# Reading a Nanobody Interface on a Bacterial Acetyltransferase Domain

The target is an N-acetyltransferase domain-containing protein from bacteria; the chain shown may be one domain of it. Enzymes of this family typically move an acetyl group from acetyl-CoA onto another molecule.

Target sequence: MALRFEEKAPSPQEFCDLRVKAGLSAKSLEAATIALPNSLYGVSVREGSALIAMGRVVGDGACNFEVVDIAVDPAYQGQGLGRAVMAYIDDYLGSVALPGSYVSMIADQPAFYEKLGYRLVAPASQGMTKAFTPRS

The binder is a nanobody, a single antibody domain that reaches its target mainly through three loops, CDR1 to CDR3. Its residues are numbered sequentially along the chain shown.

Starting binder sequence: QVQLQESGGGLVQAGGSLRLSCAASGTDISKYAMGWYRQAPGKQREWVAGIFLSGWTLYADFVKGRFTISRDNAKNTVFLQMNSLKPEDTAVYYCNRLAEDPNGNFLPWGKGTQVTVSS

Predicted complex (target, then binder):
């Protein structure tokens, strides 16, 4: 009913819960507790006290920025919340970027971000991943 | 000193229109995503509309195409055009930044402008 916007990363527990609800890979509570205070920028969207959308920017604050953890509660999709989260992120990046700043993301839905002015950089540059499983 | 001054409210019959204005001083609102909020007696203040730096806009579901938020950065002013007003829209209307800052704060709230919609 009443949406609230906060330019702040969510708490570790609600961050973890929303990632799973939105179909993203899980993050441990321990990892989230370390990660969230290290955000360059965070945005949370709430209905009442409930976290229903979020987004973050990480990086060194000058040369490299990465947009991460864009998630919208499935029950609230189709209402422009992903666009709103990205509008805050773009406003932030526009306020801090310097000549040569590089902003990137690994997009699970590239078409959504392309409508916002982000471009696929393949094949000139490509995303790479490697799993680093904790030793038990 | 940051001040937000809302105006343009009044008494109007259902189906009517009003245009609200919010003049800011002591801060440059062009650096904020800005929003309109409303508070009916006995209820919590609720978000109505938002406008981003890009000019993109977002509205609460209850607006259903009836309201339009806009801004004139040269005049440091935000507007809310309200059409097809309903008795349920009766409230005090406020402007502010669209999001709380990292400390949970808005800009200092103005006095608001009363909108009263009679049936």

The site combines two pieces of the target: the strand L3 to E6, which runs into a loop at E7, and a helix that presents R83, A84, A87, Y88 and D91. In the starting model, binder F52 and W56 in CDR2 cover the helix, and binder L53 touches D91 at its end. Binder W47 and L58 rest on F5. From CDR3, R97 pairs with E7, L98 and A99 meet F5 and Y88, and E100 pairs with R4.

Every structure and every outcome below is computed; nothing has been measured in an assay. Each trial is compared with the reference, the best design so far.

## The CDR3 arm and the CDR2 tryptophan

Q: Trial 1 makes two mutations in CDR3. Binder R97 forms a salt bridge with target E7, and its neighbor L98 touches F5 and Y88. Is binding predicted to be impaired by R97Y + L98W?

A: Yes, and by a large margin in the prediction, so the reference stays as it is. The model finds no reliable placement for this variant, leaving no new contacts to read. One likely factor is that tyrosine lacks the positive charge that pairs with E7, but the two mutations can't be separated.

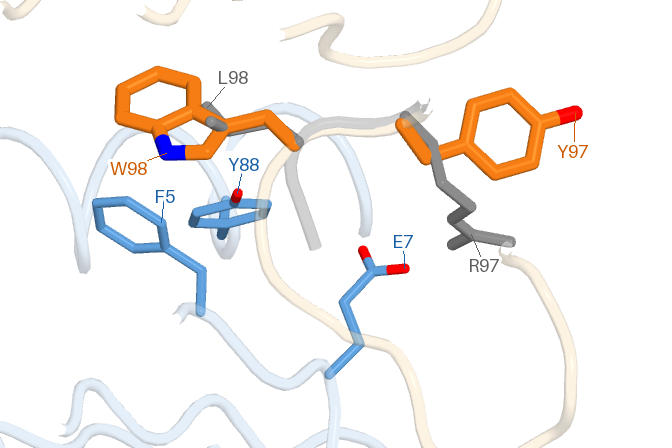
Close-up of R97Y + L98W laid onto the earlier design's pose, with the old side chains gray, the new ones orange and target residues F5, E7 and Y88 blue. The close-ups each come from a single predicted structure, whose polar contacts are dashed; the text counts only contacts that most of the models share.

Q: Trial 2 pairs a CDR2 mutation with one in CDR3. Binder W56 lies against R83, A84 and A87 on the target helix, while R97 holds its salt bridge with E7. Is the W56E + R97N variant worth pursuing for binding?

A: No, it is predicted to bind far worse, and the reference is unchanged. Again the modelled binding position is unreliable. The pair removes a large aromatic from the helix and a positive charge from beside E7; either loss could matter, and the trial doesn't say which dominates.

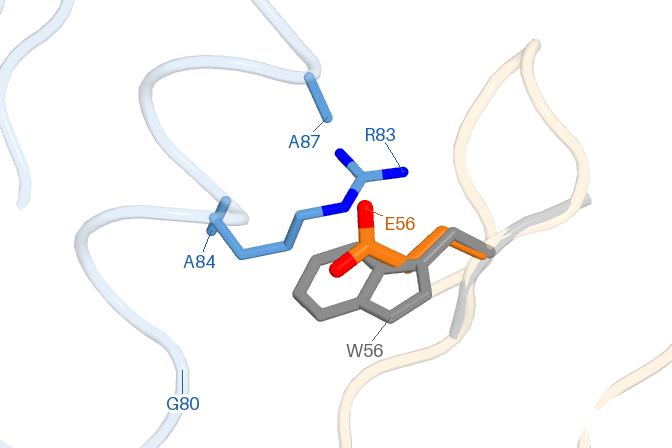
Close-up of W56E laid onto the earlier design's pose, with target residues G80, R83, A84 and A87.

## The helix end at D91

Q: I only have budget for variants predicted to improve binding. Trial 3 changes binder L53, a CDR2 residue that touches target D91. Does L53R qualify?

A: It qualifies; predicted binding goes up, and L53R joins the reference. R53 still touches D91 and now forms a salt bridge with it. Opposite charges attract, which probably helps. Nearby, binder A33 gains contact with Y88, while A99 loses its contact with E7.

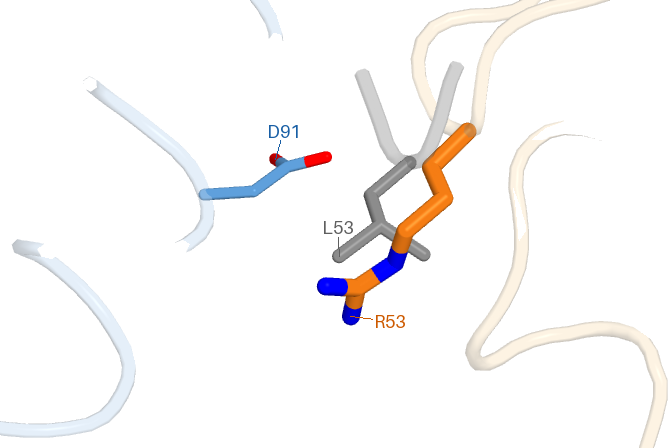
Close-up of L53R beside target residue D91.

## The strand at F5 and R4

Q: Trial 4 changes two leucines that both touch target F5: L58 in CDR2 and L98 in CDR3. Is binding predicted to be impaired by L58M + L98T?

A: Yes, severely, and neither mutation is kept. M58 actually reaches more of the target, touching F5, A84 and Y88. T98 leaves F5, touches Y88 and makes a hydrogen bond to it through its own backbone. Contacts shift elsewhere in CDR2 too, and A33 loses Y88. The loss of a greasy side chain from F5 at position 98 may contribute, but the contacts don't fully explain so large a drop.

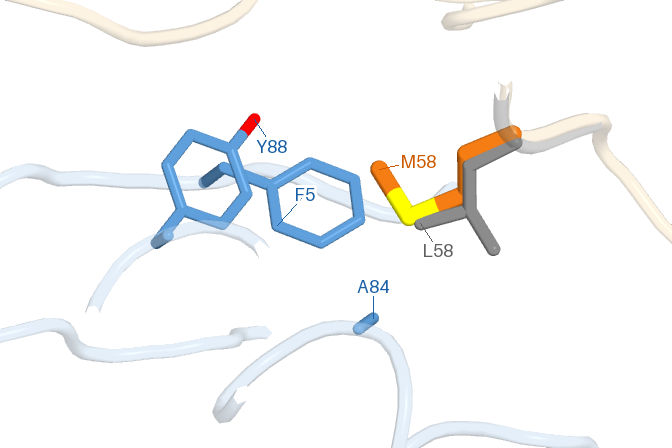
Close-up of L58M, with the old binder laid onto the new pose and target residues F5, A84 and Y88.

Q: Trial 5 turns to binder E100 in CDR3. It forms a salt bridge with target R4, sits near the like-charged E6, and shares backbone hydrogen bonds with F5 and E7. Is the E100Q variant worth pursuing for binding?

A: Not for binding; the prediction is about level, and E100 stays. Q100 keeps the backbone hydrogen bonds but gives up the salt bridge. It also removes the repulsion with E6, so a gain and a loss may roughly cancel.

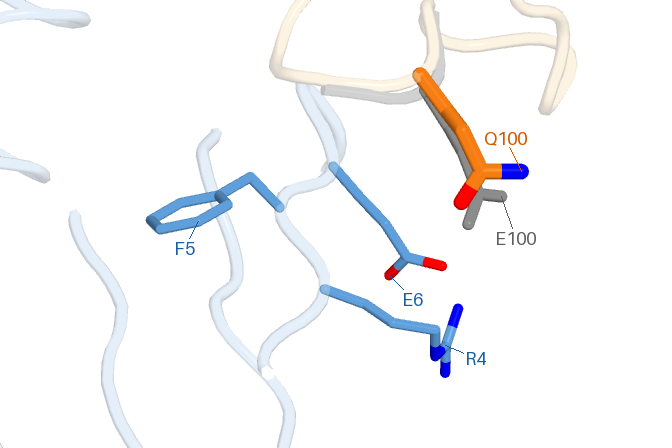
Close-up of E100Q with target residues R4, F5 and E6.

## The helix face at R83 and A84

Q: I only have budget for variants predicted to improve binding. Trial 6 trims the CDR2 tryptophan W56, which in the current reference touches G80, R83 and A84. Does W56F qualify?

A: It does; predicted binding rises, and W56F is carried forward alongside L53R. F56 touches the same three target residues, so the contacts don't explain the gain. A smaller aromatic ring may simply fit this surface more comfortably.

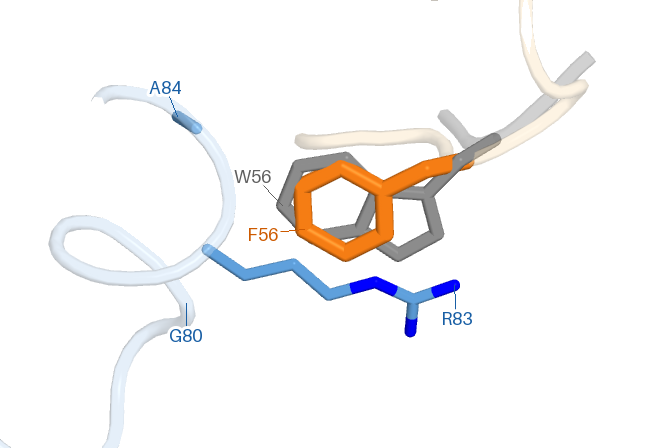
Close-up of W56F with target residues G80, R83 and A84.

## CDR3 between strand and helix, and its surroundings

Q: Trial 7 returns to binder L98, now touching F5 alone. Is binding predicted to be impaired by L98N?

A: Yes, heavily, so L98 remains in the reference. N98 touches F5 and Y88 and forms a hydrogen bond to Y88, yet the whole binder settles in a different position. Swapping a greasy side chain for a polar one may disfavor the original arrangement, even though the new contacts look reasonable on their own.

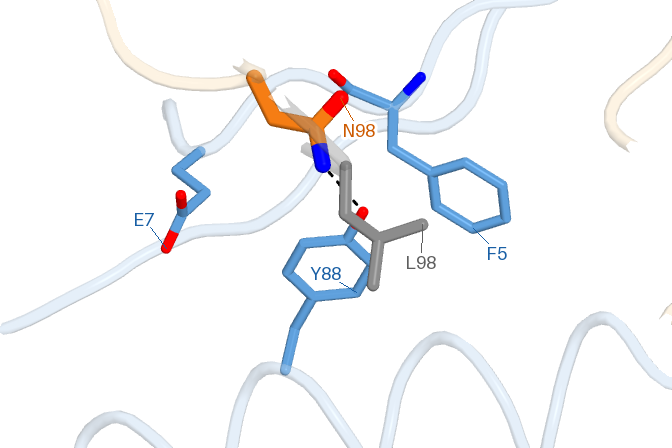
Close-up of L98N, with the old binder laid onto the new pose and target residues F5, E7 and Y88.

Q: Trial 8 tests binder P102, further along CDR3, where it only grazes target E7 and K8. Is the P102R variant worth pursuing for binding?

A: Not on this prediction; binding is about the same, and P102 stays. R102 makes the same marginal contacts. Its added positive charge has both a negative and a positive target residue nearby, so no clear net benefit is expected.

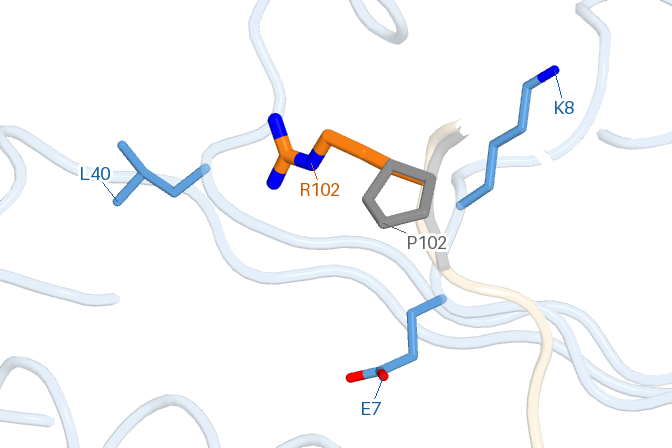
Close-up of P102R with target residues E7, K8 and L40.

Q: I only have budget for variants predicted to improve binding. Trial 9 changes binder K31 in CDR1, which has no lasting contact with the target. Does K31R qualify?

A: It doesn't; predicted binding is flat, and K31 is retained. R31 finds no lasting contact either. The mutation keeps the positive charge, so little change is unsurprising.

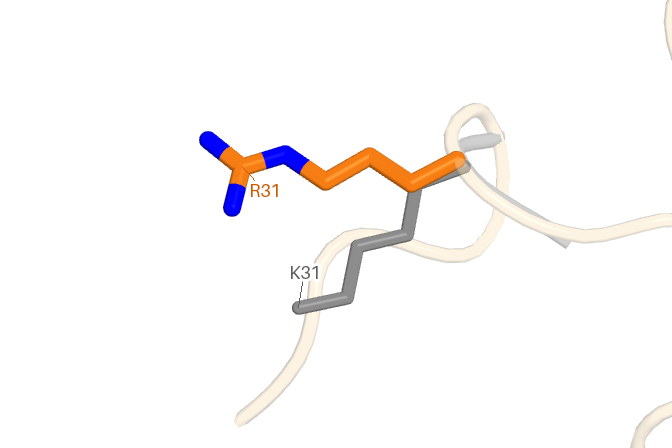
Close-up of K31R, where no target residue is close enough to be drawn.

## The CDR2 tip on A84, A87, Y88 and D91

Q: Trial 10 changes two neighbors in CDR2. Binder F52 lies on A84, A87 and Y88, and R53 holds its salt bridge with D91. Is binding predicted to be impaired by F52W + R53E?

A: Yes, strongly, and the reference keeps both residues. The model can't place the variant dependably. E53 would bring a negative charge toward the negative D91, a plausible source of trouble, though the larger ring at position 52 could also contribute.

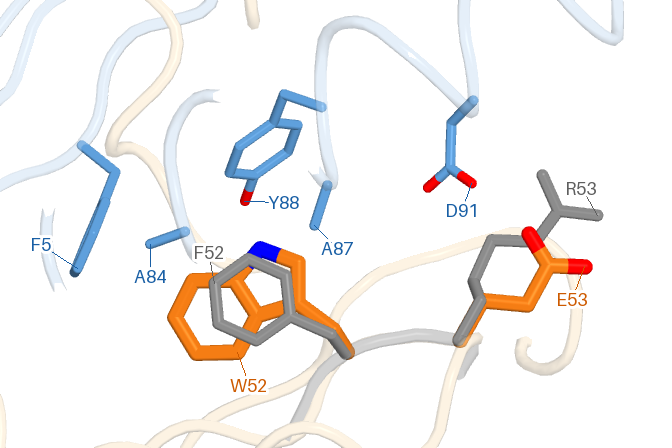
Close-up of F52W + R53E laid onto the earlier design's pose, with target residues F5, A84, A87, Y88 and D91.

Q: Trial 11 joins CDR2 to CDR3. Binder F56 touches G80, R83 and A84, and L98 touches F5. Is the F56I + L98P variant worth pursuing for binding?

A: No, it is predicted to bind much worse, so neither mutation is adopted. The binder shifts to another position, where I56 has no steady target contact and P98 touches E7 and shares a backbone hydrogen bond with it. Losing the aromatic contact with the helix may be part of the cost, but the mutations came together.

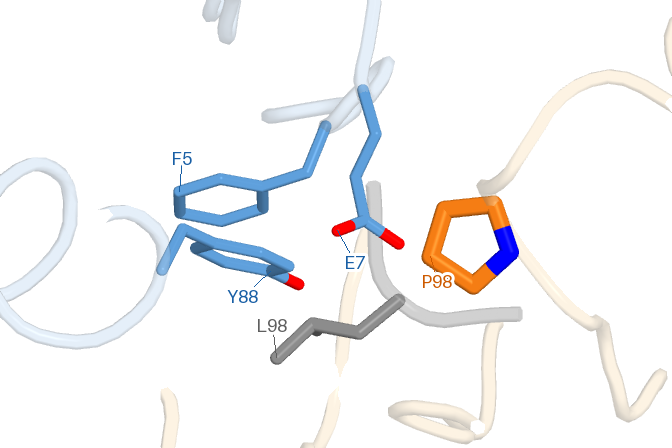
Close-up of L98P, with the old binder laid onto the new pose and target residues F5, E7 and Y88.

## The far side of CDR3 and its partners

Q: I only have budget for variants predicted to improve binding. Trial 12 changes binder F106, a CDR3 residue without a steady target contact. Does F106Y qualify?

A: It doesn't; the prediction is essentially unchanged, and F106 stays. Y106 gains no steady contact. With both residues away from the target, a small effect is reasonable.

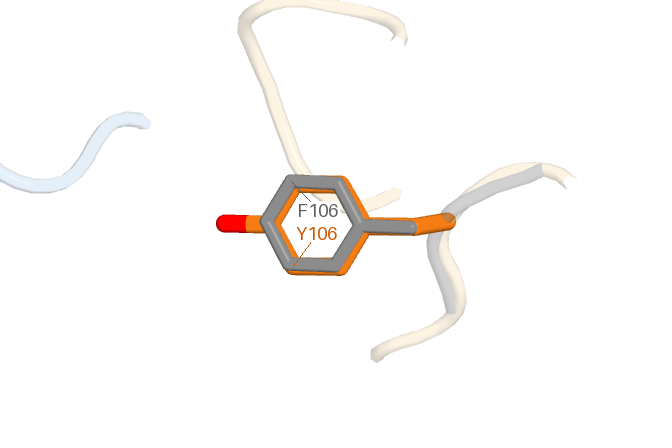
Close-up of F106Y, where no target residue is close enough to be drawn.

Q: Trial 13 revisits binder R53, which touches D91 and forms a salt bridge with it. Is binding predicted to be impaired by R53Y?

A: Yes, it is plainly worse, and R53 is kept. Y53 still touches D91 but has no positive charge to pair with it. That missing attraction is a likely contributor here.

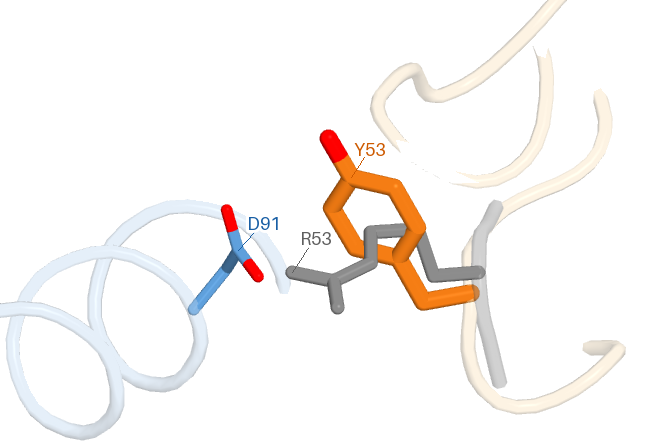
Close-up of R53Y beside target residue D91.

Q: Trial 14 combines two CDR3 mutations: L98, which touches F5, and F106, which touches nothing steadily. Is the L98N + F106Y variant worth pursuing for binding?

A: Yes, it is predicted to bind better, and both mutations enter the reference. N98 now makes hydrogen bonds to Y88, one of them through its own backbone, while A99 loses its backbone hydrogen bond to Y88. Y106 still has no steady target contact. L98N alone fared far worse and F106Y alone was flat, so the benefit belongs to the pair. The contacts don't reveal why they cooperate.

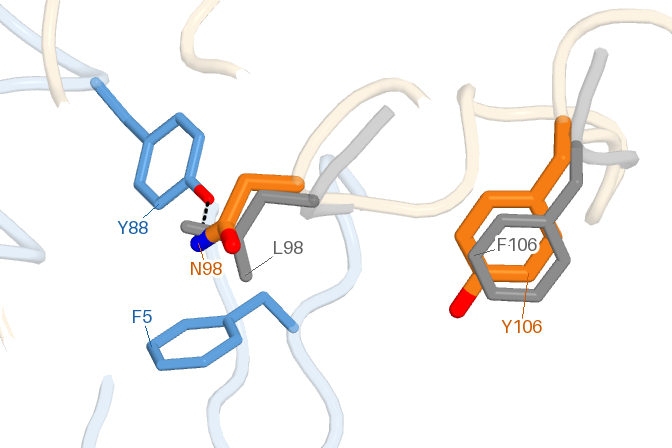
Close-up of L98N + F106Y with target residues F5 and Y88.

## The CDR2 tip and the small CDR3 residue

Q: I only have budget for variants predicted to improve binding. Trial 15 changes binder F52, which covers A84, A87 and Y88. Does F52R qualify?

A: It doesn't; predicted binding falls sharply, and F52 remains. No trustworthy position emerges for the variant. A charged side chain is probably a poor replacement for an aromatic one against two alanines and a tyrosine.

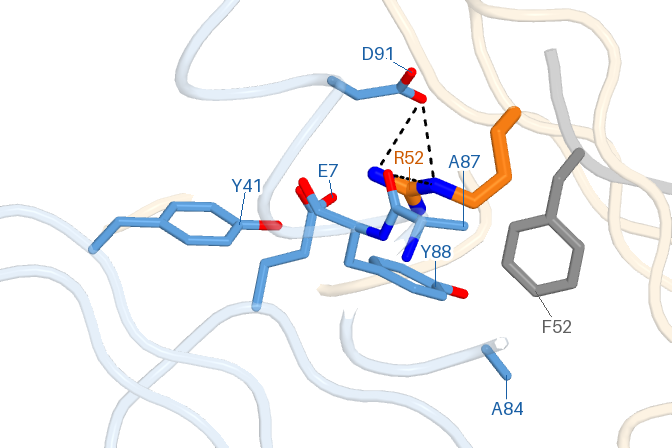
Close-up of F52R with target residues E7, Y41, A84, A87, Y88 and D91.

Q: Trial 16 puts leucine back at binder position 53, where R53 touches D91 and forms a salt bridge with it. Is binding predicted to be impaired by R53L?

A: No, it's roughly preserved, though with no gain to justify replacing R53. L53 still touches D91 without the salt bridge, and F56 loses contact with G80. In this reference, leucine's nonpolar bulk may offset the lost charge pairing, so the salt bridge looks helpful rather than essential.

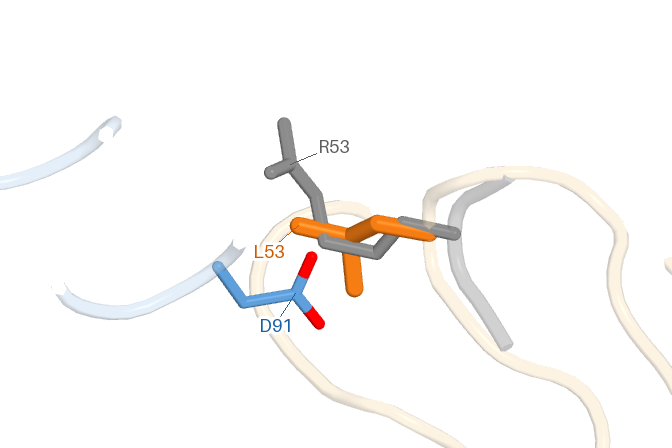
Close-up of R53L beside target residue D91.

Q: Trial 17 enlarges binder A99, the small CDR3 residue that touches F5 and Y88. Is the A99Y variant worth pursuing for binding?

A: No, it is predicted to be far worse, and A99 is retained. The variant has no dependable modelled position. Tyrosine is much larger than alanine, so crowding between F5 and Y88 is a likely reason.

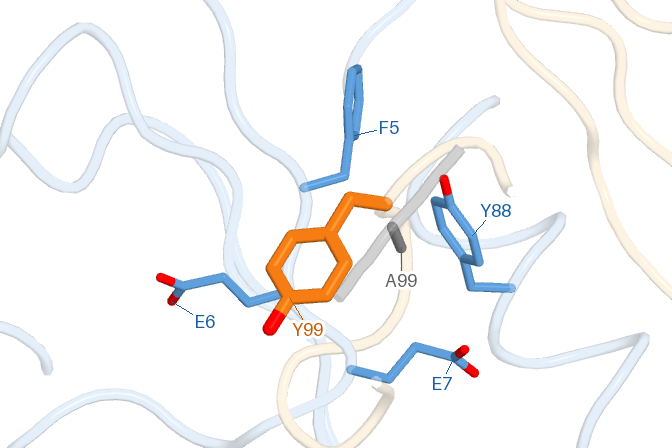
Close-up of A99Y laid onto the earlier design's pose, with target residues F5, E6, E7 and Y88.

Q: I only have budget for variants predicted to improve binding. Trial 18 places an acid at binder F52, over A84, A87 and Y88. Does F52D qualify?

A: It doesn't; the predicted loss is large, and F52 stays. Once more the model offers no settled position. Aspartate is small and charged, so it can't replace the broad nonpolar surface of phenylalanine.

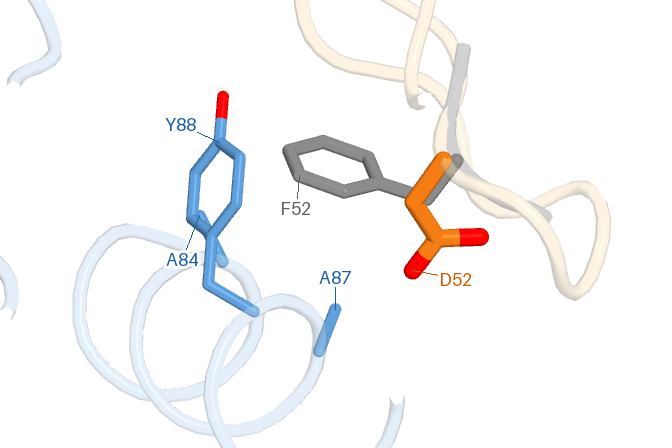
Close-up of F52D laid onto the earlier design's pose, with target residues A84, A87 and Y88.

## The whole interface

The best design is the reference set in trial 14. It carries L53R, W56F, L98N and F106Y, and is predicted to bind far better than the start.

Final binder sequence: QVQLQESGGGLVQAGGSLRLSCAASGTDISKYAMGWYRQAPGKQREWVAGIFRSGFTLYADFVKGRFTISRDNAKNTVFLQMNSLKPEDTAVYYCNRNAEDPNGNYLPWGKGTQVTVSS

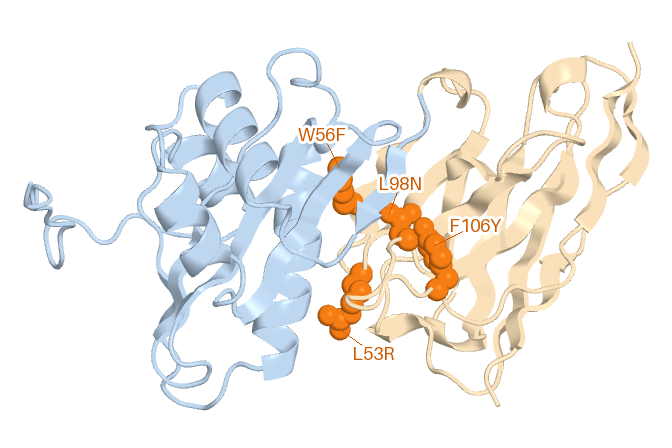
The whole final complex, with the target pale blue, the binder pale orange and the side chains that differ from the start shown as orange spheres.

## What this target wants from a binder

The predictions favor an aromatic anchor on the helix. Binder position 52 wants phenylalanine over A84, A87 and Y88; either charge there is predicted to be very costly. Position 56 favors phenylalanine over tryptophan beside G80, R83 and A84. Glutamate and isoleucine appear there only in losing pairs, so their individual costs remain uncertain.

Near D91, arginine is a good choice at position 53. Leucine is nearly as good in the later reference, while tyrosine is worse. Glutamate is best avoided on charge grounds, though it was tried only alongside F52W.

On the strand side, the final model keeps W47 and L58 against F5, and R97 paired with E7. Replacements at 58 and 97 were tested only in pairs, so caution is wiser than a firm rule. Position 99 should stay small. Position 100 tolerates glutamate or glutamine, with the backbone hydrogen bonds to F5 and E7 kept in both.

Position 98 depends on its surroundings: asparagine is favored with Y106, but not with F106. Positions 31 and 102 make little contact, and the single changes tried there are predicted to matter little. The broader lesson is to match the nonpolar helix face with an aromatic, meet acidic residues with positive charge, leave room at A99, and test coupled positions together.